Minibinder design against a DUF2147 domain-containing protein

A phenylalanine on a helix, next to strands bearing a tyrosine, a leucine and a glutamate, is the landmark of this site on a DUF2147 domain-containing protein from Xanthomonadales. The binder is a helical miniprotein of 76 residues. All structures and outcomes here reflect a computer model's view of the interface, and none is a laboratory measurement.

Target sequence: MRSYTFLFAAFAAFCAAPAFAADTTPVGSWTTFTEDNKPKSHVEISENGGILSGKVTEIMISEKGPNPVCELCEGEFHNKPVLGMTILQNFKKSGDDTWEGGTCLKPQNGKVYKCKMRLVDGGKKLEVRGFIGFALLGETQVWQRVTP

Starting binder: QSREEKLEELKEMFKALVEFYEGFLSPLESKRQALETLQKLANEFEELGGENDEEYKKLKARFEQNKKEYREEAAQ

Predicted structure:
Amino acid sequence: MRSYTFLFAAFAAFCAAPAFAADTTPVGSWTTFTEDNKPKSHVEISENGGILSGKVTEIMISEKGPNPVCELCEGEFHNKPVLGMTILQNFKKSGDDTWEGGTCLKPQNGKVYKCKMRLVDGGKKLEVRGFIGFALLGETQVWQRVTP
Amino acid sequence: QSREEKLEELKEMFKALVEFYEGFLSPLESKRQALETLQKLANEFEELGGENDEEYKKLKARFEQNKKEYREEAAQ
């Protein structure tokens, strides 16, 4: 007759969570995407006095060649290079993960839209939503944080 | 609010939604909802007597073309 002896080893499960620095603001560098999810550009978001703005720092895909300008922009941005252009302005924190009151410039058509931002995926992704409030309509892009 | 102020408000809303449609909207359902709202704005603007406004006529022509293109896209 074989005896079965059960040894219960109490494993102290070390939940050594990896030390992730959760990014809590949109400040930093972001990859934007084409509608078919190809990396299109980098946008750097910075903060000054609690106000966020963002500028184009790299262009990987351009339908208008390697050095596009904003032909359809009005005012000071008319015919200016898209590289280095401030396309996000005047965002202020409105909630734990939300920034509102800002605008987005779309260089492809030169138009400025009301926009808001929300951090998602532990700060790894940024939802950028252009909207028109009286019509209850909007479109959301999801940007990916650039990690060194 | 005066009639002139209401006409200007409606024209600004109509312009903004035409531009948003053309520059941002992609899903057919979002386009359909925008076109429905644009039709309501057009009706109200014209009921108030604004139909001969030159800027509005240009915006209305863009709206009518956008409706035609939407119907073609939705039929595919």

At the start, the binder's first helix lays Met13, Leu17, Phe20 and Phe24 against the target. Leu25 and Pro27, in the following loop, rest on target Glu139, and Gln33 in the second helix meets target Leu137. Each step changes the current lead, initially this design.

When introduced into this binder in step 1, alanine in place of Gln33 is predicted to impair binding. Gln33 lies against target Leu137, the second helix's only contact at this stage. Shortening it may remove that support, though the variant cannot be placed reliably enough to tell.

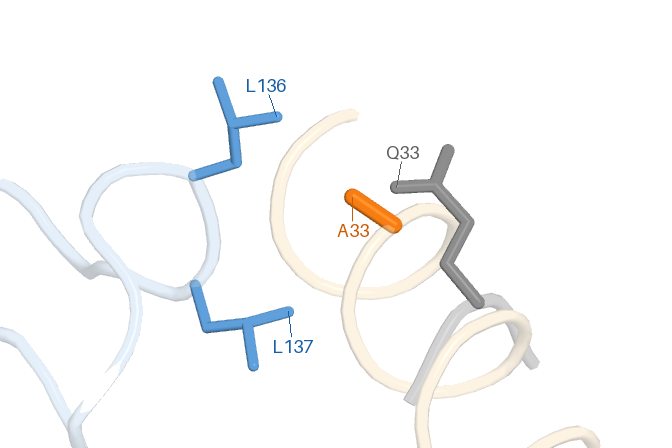
Alanine in place of Gln33 near target Leu136 and Leu137, with the old side chain gray, the new one orange and target residues blue. Here and below, any dashes link polar atoms that lie close in one sampled model; a bond that most other predictions lack is treated as absent in the text.

Step 2, histidine in place of Phe24, has a strongly unfavorable predicted effect. Phe24 covers target Tyr113, Gly130 and Glu139, whereas the histidine variant has no dependable docked position. A smaller, more polar ring is probably a poor cover for this patch.

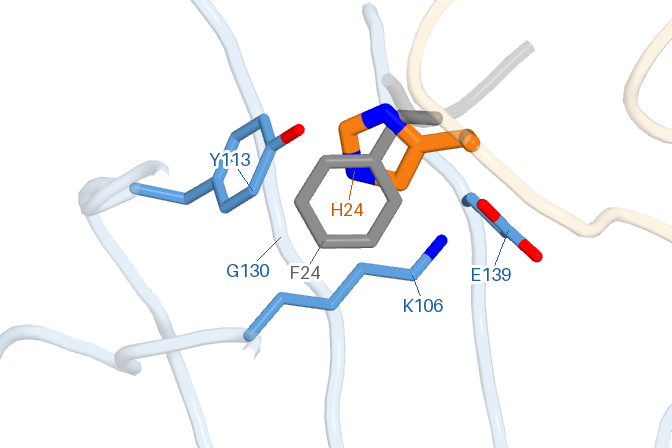
Histidine in place of Phe24, with target Lys106, Tyr113, Gly130 and Glu139.

Benchmarked against the current lead, the step 3 variant, with isoleucine in place of Leu17 and valine in place of Thr37, ranks higher for predicted binding. Ile17 keeps target Phe134 and Ala135 and trades Ile132 for Leu137. Val37 also reaches Leu137, where threonine had no stable contact, while Gln33 lets go of it. Binder Ala16 now meets Phe134, and Gly23 and Ser26 gain hydrogen bonds to target Tyr113 and Glu35, respectively. Nonpolar enclosure of Leu137 may explain the gain, but neither change can be credited alone. Both carry forward.

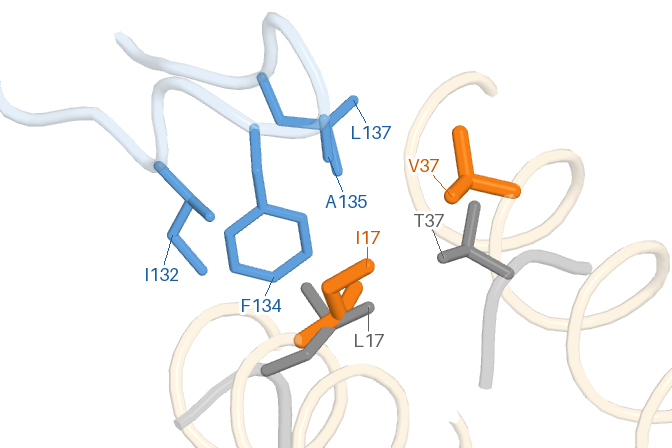
Isoleucine in place of Leu17 and valine in place of Thr37, with target Ile132, Phe134, Ala135 and Leu137.

In step 4, lysine in place of Met13 is predicted to improve binding. Both side chains lie against target Phe134, so the contacts do not explain the difference. Lys13 joins the current lead.

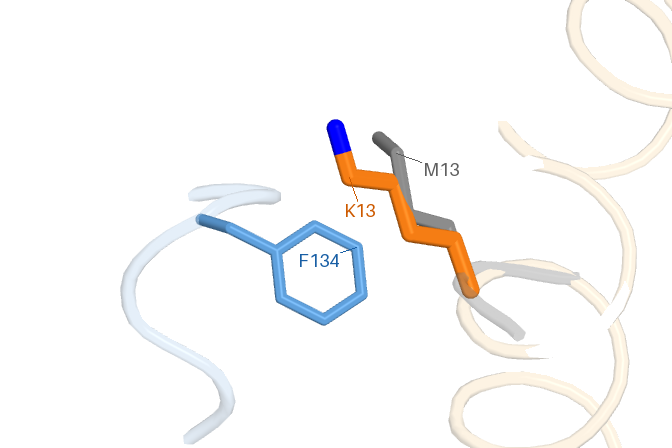
Lysine in place of Met13, beside target Phe134.

Step 5 puts lysine in place of Pro27, and the predicted effect is strongly favorable. Proline simply rests on target Glu139. Lysine keeps that contact, hydrogen bonds to Glu139 through its own backbone and bonds to the backbone of target Thr140. Binder Ser26 and Ser30 also gain hydrogen bonds to Glu139. Proline lacks a backbone NH, so replacing it plausibly frees a donor and lets the loop settle around the glutamate. Lys27 is kept.

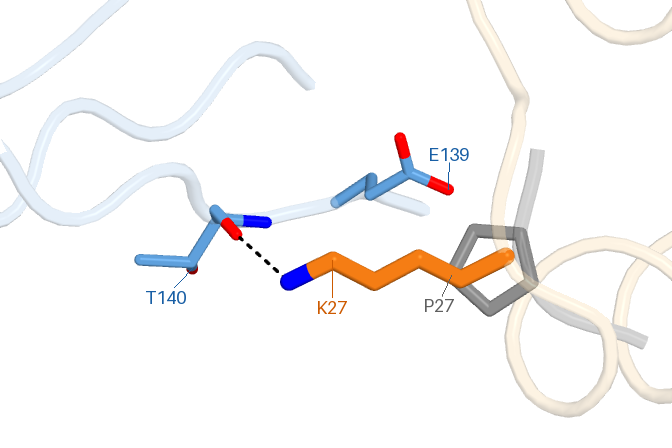
Lysine in place of Pro27, with target Glu139 and Thr140.

Against this new lead, the step 6 variant, with lysine in place of Ala34, ranks far lower for predicted binding. Ala34, in the second helix, sits against target Leu137. Lysine retains that contact and adds a salt bridge to target Glu139, but binder Ala16 loses Phe134, Ile17 loses Ala135, and Gly23 loses a bond to Asn109. The long side chain seems to shift the binder at a cost the salt bridge cannot repay. Ala34 stays.

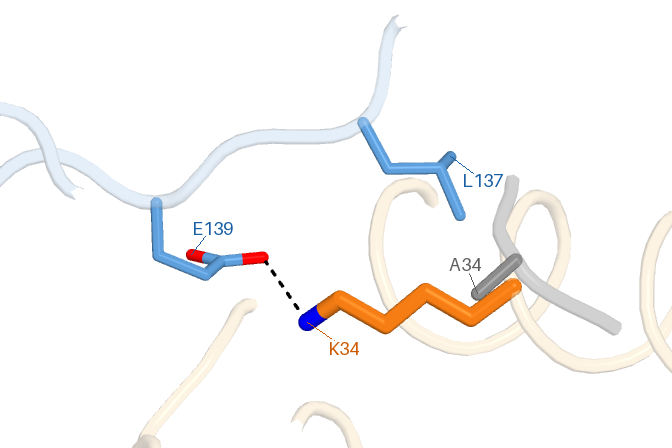
Lysine in place of Ala34, with target Leu137 and Glu139.

When introduced in step 7, threonine in place of Phe20 is predicted to impair binding severely. The phenyl ring spans target Tyr113, Gly130, Phe131, Ile132, Leu137 and Gly138. Threonine reaches only Tyr113 and Ile132, hydrogen bonding to the tyrosine, and binder Gly23 loses its bonds to Lys106 and Tyr113. A small polar residue apparently leaves this hydrophobic hollow underfilled.

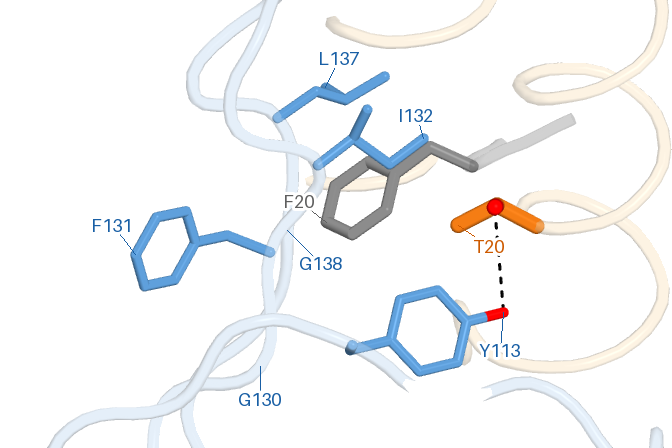
Threonine in place of Phe20, with target Tyr113, Gly130, Phe131, Ile132, Leu137 and Gly138.

For step 8, tyrosine in place of Phe20, the predicted effect is unfavorable. The ring keeps much of its seat and gains hydrogen bonds to the backbone of target Gly130 and Glu139, but leaves Leu137 and Gly138. Binder Ile17 also loses Ala135. Accommodating the hydroxyl probably pulls the ring from its best fit, and Phe20 remains.

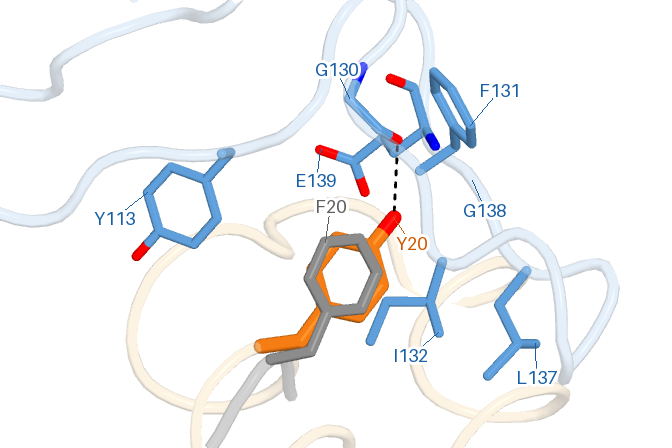
Tyrosine in place of Phe20, with target Tyr113, Gly130, Ile132, Leu137, Gly138 and Glu139.

Benchmarked against the current lead, the step 9 variant, with alanine in place of Lys13, ranks about equally for predicted binding. Alanine still touches target Phe134, although binder Ser26 no longer rests on Glu35. The gain in step 4 may therefore owe more to removing methionine than to lysine's charge or length. The lead retains Lys13.

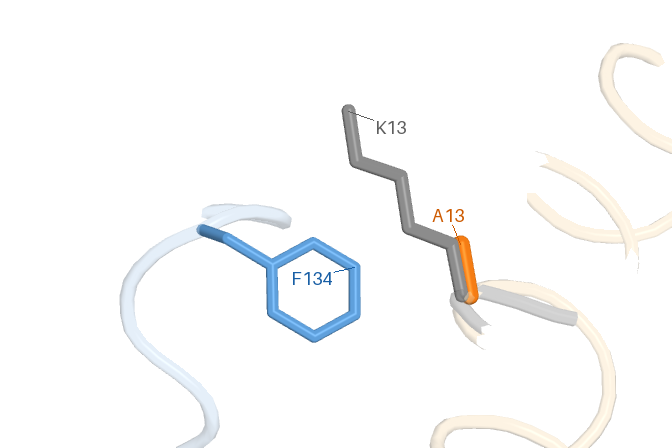
Alanine in place of Lys13, beside target Phe134.

In step 10, lysine in place of Ala16 is predicted to have little effect on binding. Either residue contacts target Phe134 from the first helix, suggesting an open rim with room for a long side chain. The change is not adopted.

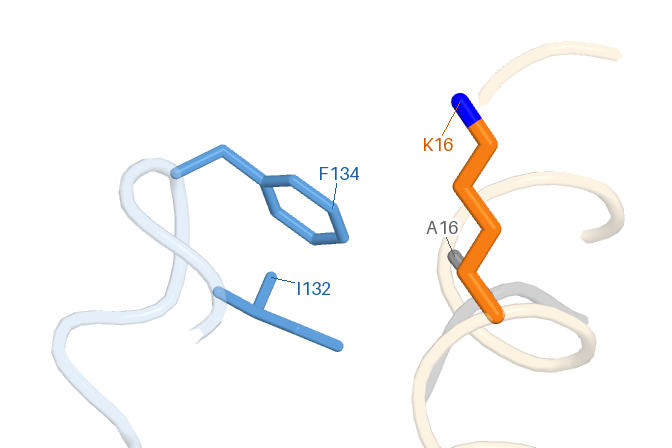
Lysine in place of Ala16, with target Ile132 and Phe134.

Step 11, lysine in place of Leu25, is strongly unfavorable for predicted binding. Leucine lies against target Glu139, while lysine moves to target Glu35 without forming a salt bridge. Binder Phe24 loses Gly130, and Gly23 loses its bonds to Asn109 and Tyr113. Leucine's nonpolar bulk may hold the loop and the end of the helix in register, so an acidic neighborhood is not reason enough for a positive charge.

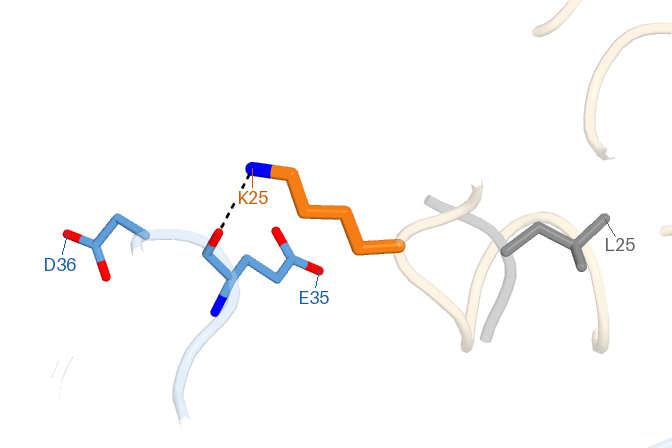
Lysine in place of Leu25 near target Glu35 and Asp36, with the old binder laid onto the new pose.

The step 12 variant, with glutamine in place of Lys27 and asparagine in place of Ser30, ranks about level with the current lead for predicted binding. Gln27 loses the bond to target Thr140 but keeps the backbone bond to Glu139, and Asn30 hydrogen bonds to Glu139 as serine does. Lysine's charge and its reach to Thr140 thus look dispensable. Neither change is kept.

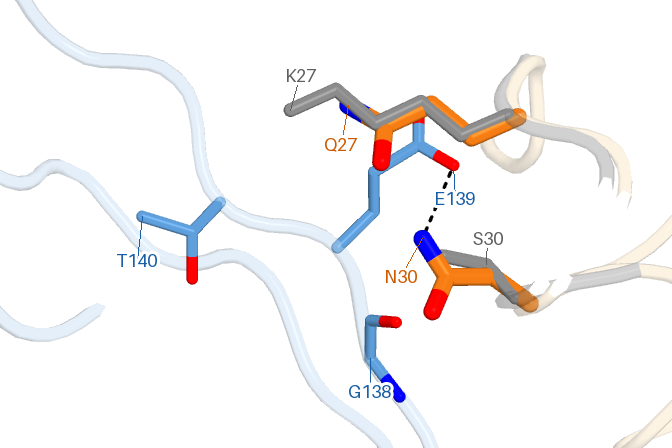
Glutamine in place of Lys27 and asparagine in place of Ser30, with target Gly138, Glu139 and Thr140.

Introduced together in step 13, glutamine in place of Lys13 and serine in place of Lys27 leave predicted binding about the same. Gln13 still meets target Phe134. Ser27 gives up Thr140 but bonds to target Glu139 through both backbone and side chain. The backbone bond is common to lysine, glutamine and serine, which supports it as the useful feature here. The lead is unchanged.

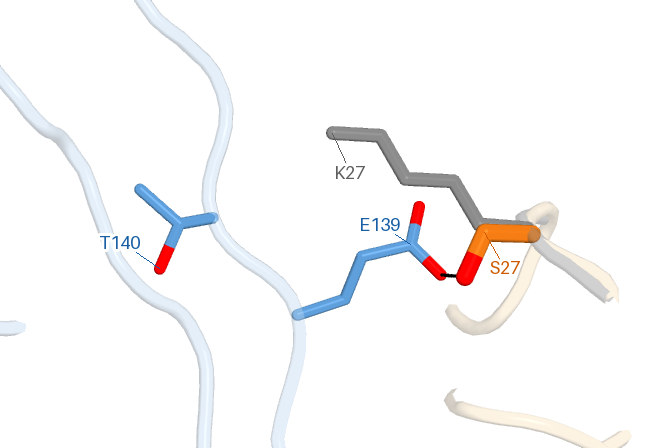
Serine in place of Lys27, with target Glu139 and Thr140.

Step 14 combines isoleucine in place of Val18 with glutamine in place of Lys57, and the predicted effect is roughly neutral. These positions, in the first and third helices, make no lasting contact with the target before or after, which probably explains the result. Neither change carries forward.

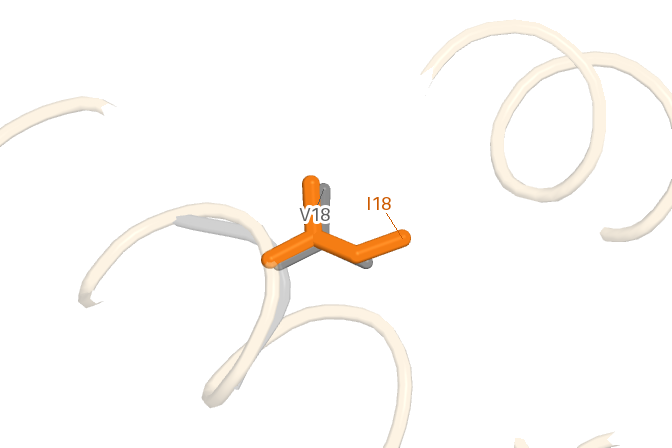
Isoleucine in place of Val18, with no target residue close enough to be drawn.

Benchmarked against the current lead, the step 15 variant, with methionine in place of Phe24, ranks far lower for predicted binding. Methionine keeps target Glu139 but loses Tyr113 and Gly130, and binder Ala16 and Ile17 lose Phe134 and Ala135, respectively. A new salt bridge from binder Glu19 to target Lys111, also seen in steps 6 and 11, again fails to compensate. Taken with histidine, this suggests the position needs a ring that is both flat and nonpolar.

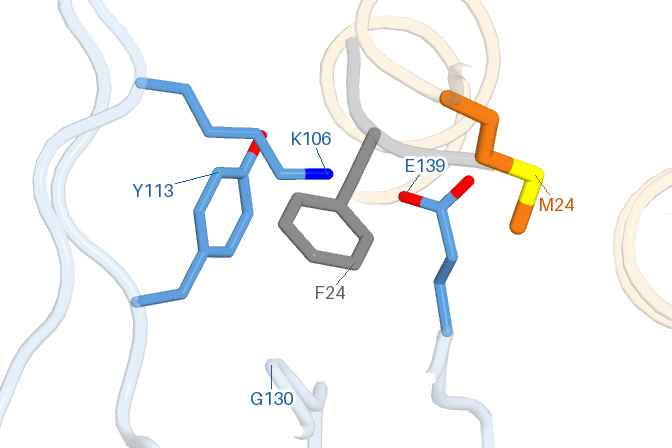
Methionine in place of Phe24, with target Lys106, Tyr113, Gly130 and Glu139.

In step 16, glutamate in place of Leu25 together with phenylalanine in place of Lys27 is predicted to impair binding greatly. Glu25 forms a salt bridge to target Lys40 and a backbone bond to Glu139, but loses leucine's packing. Phe27 makes no consistent contact, so the bonds from that position disappear, and binder Phe24 and Gly23 both lose Tyr113. The loop appears to be reseated, though the blame cannot be divided between the changes.

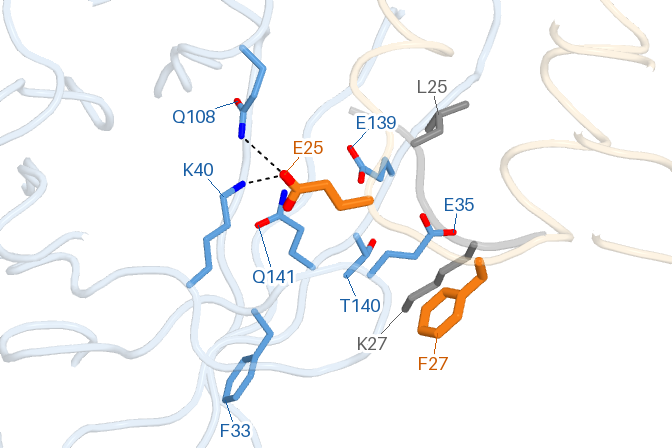
Glutamate in place of Leu25 and phenylalanine in place of Lys27 near target Glu35, Lys40, Glu139 and Thr140, with the old binder laid onto the new pose.

For step 17, aspartate in place of Gly23 with tryptophan in place of Ala34, the predicted effect is strongly unfavorable. In the lead, the Gly23 backbone bonds to target Lys106, Asn109 and Tyr113, and Ala34 sits against Leu137. The variant yields no trustworthy complex. Either larger residue could crowd a close approach, but their effects cannot be separated.

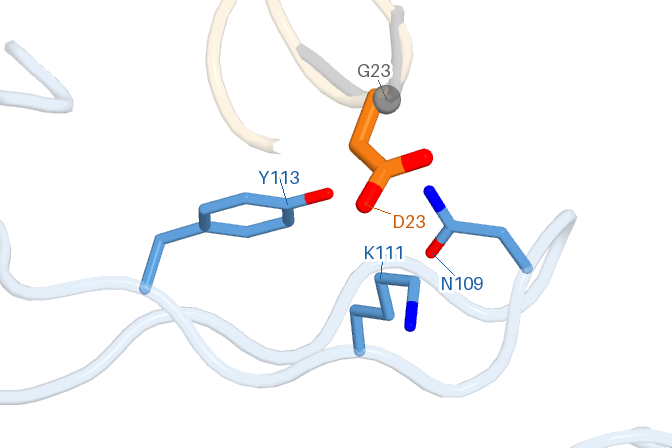
Aspartate in place of Gly23 near target Asn109, Lys111 and Tyr113, with the variant laid onto the earlier design's pose.

The best design overall is the lead from step 5, carrying Lys13, Ile17, Lys27 and Val37. It ranks far above the start for predicted binding, and its interface is modelled with confidence.

Final binder: QSREEKLEELKEKFKAIVEFYEGFLSKLESKRQALEVLQKLANEFEELGGENDEEYKKLKARFEQNKKEYREEAAQ

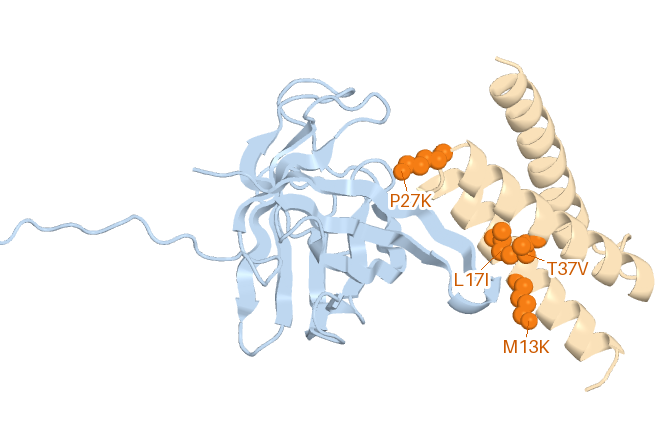
The final complex, with the target pale blue, the binder pale orange and side chains that differ from the start as orange spheres.

The predictions favor a binder with phenylalanine at positions 20 and 24, covering the target surface around Tyr113 and Gly130. They favor compact nonpolar residues around target Leu137, here Ile17, Ala34 and Val37. Target Glu139 is best served by leucine at binder position 25, an available backbone NH at 27 and hydrogen bonding side chains at 26 and 30. Lysine, glutamine and serine all suit position 27. Gly23 is worth retaining for its backbone bonds, although it is never changed alone. Positions 13 and 16, beside target Phe134, accept both short and long side chains.

The predictions disfavor methionine at 13, proline at 27, charge at 25, bulk at 34 and every tested substitute for the two phenylalanines. A new salt bridge or hydrogen bond is not expected to help when it costs the packing already in place.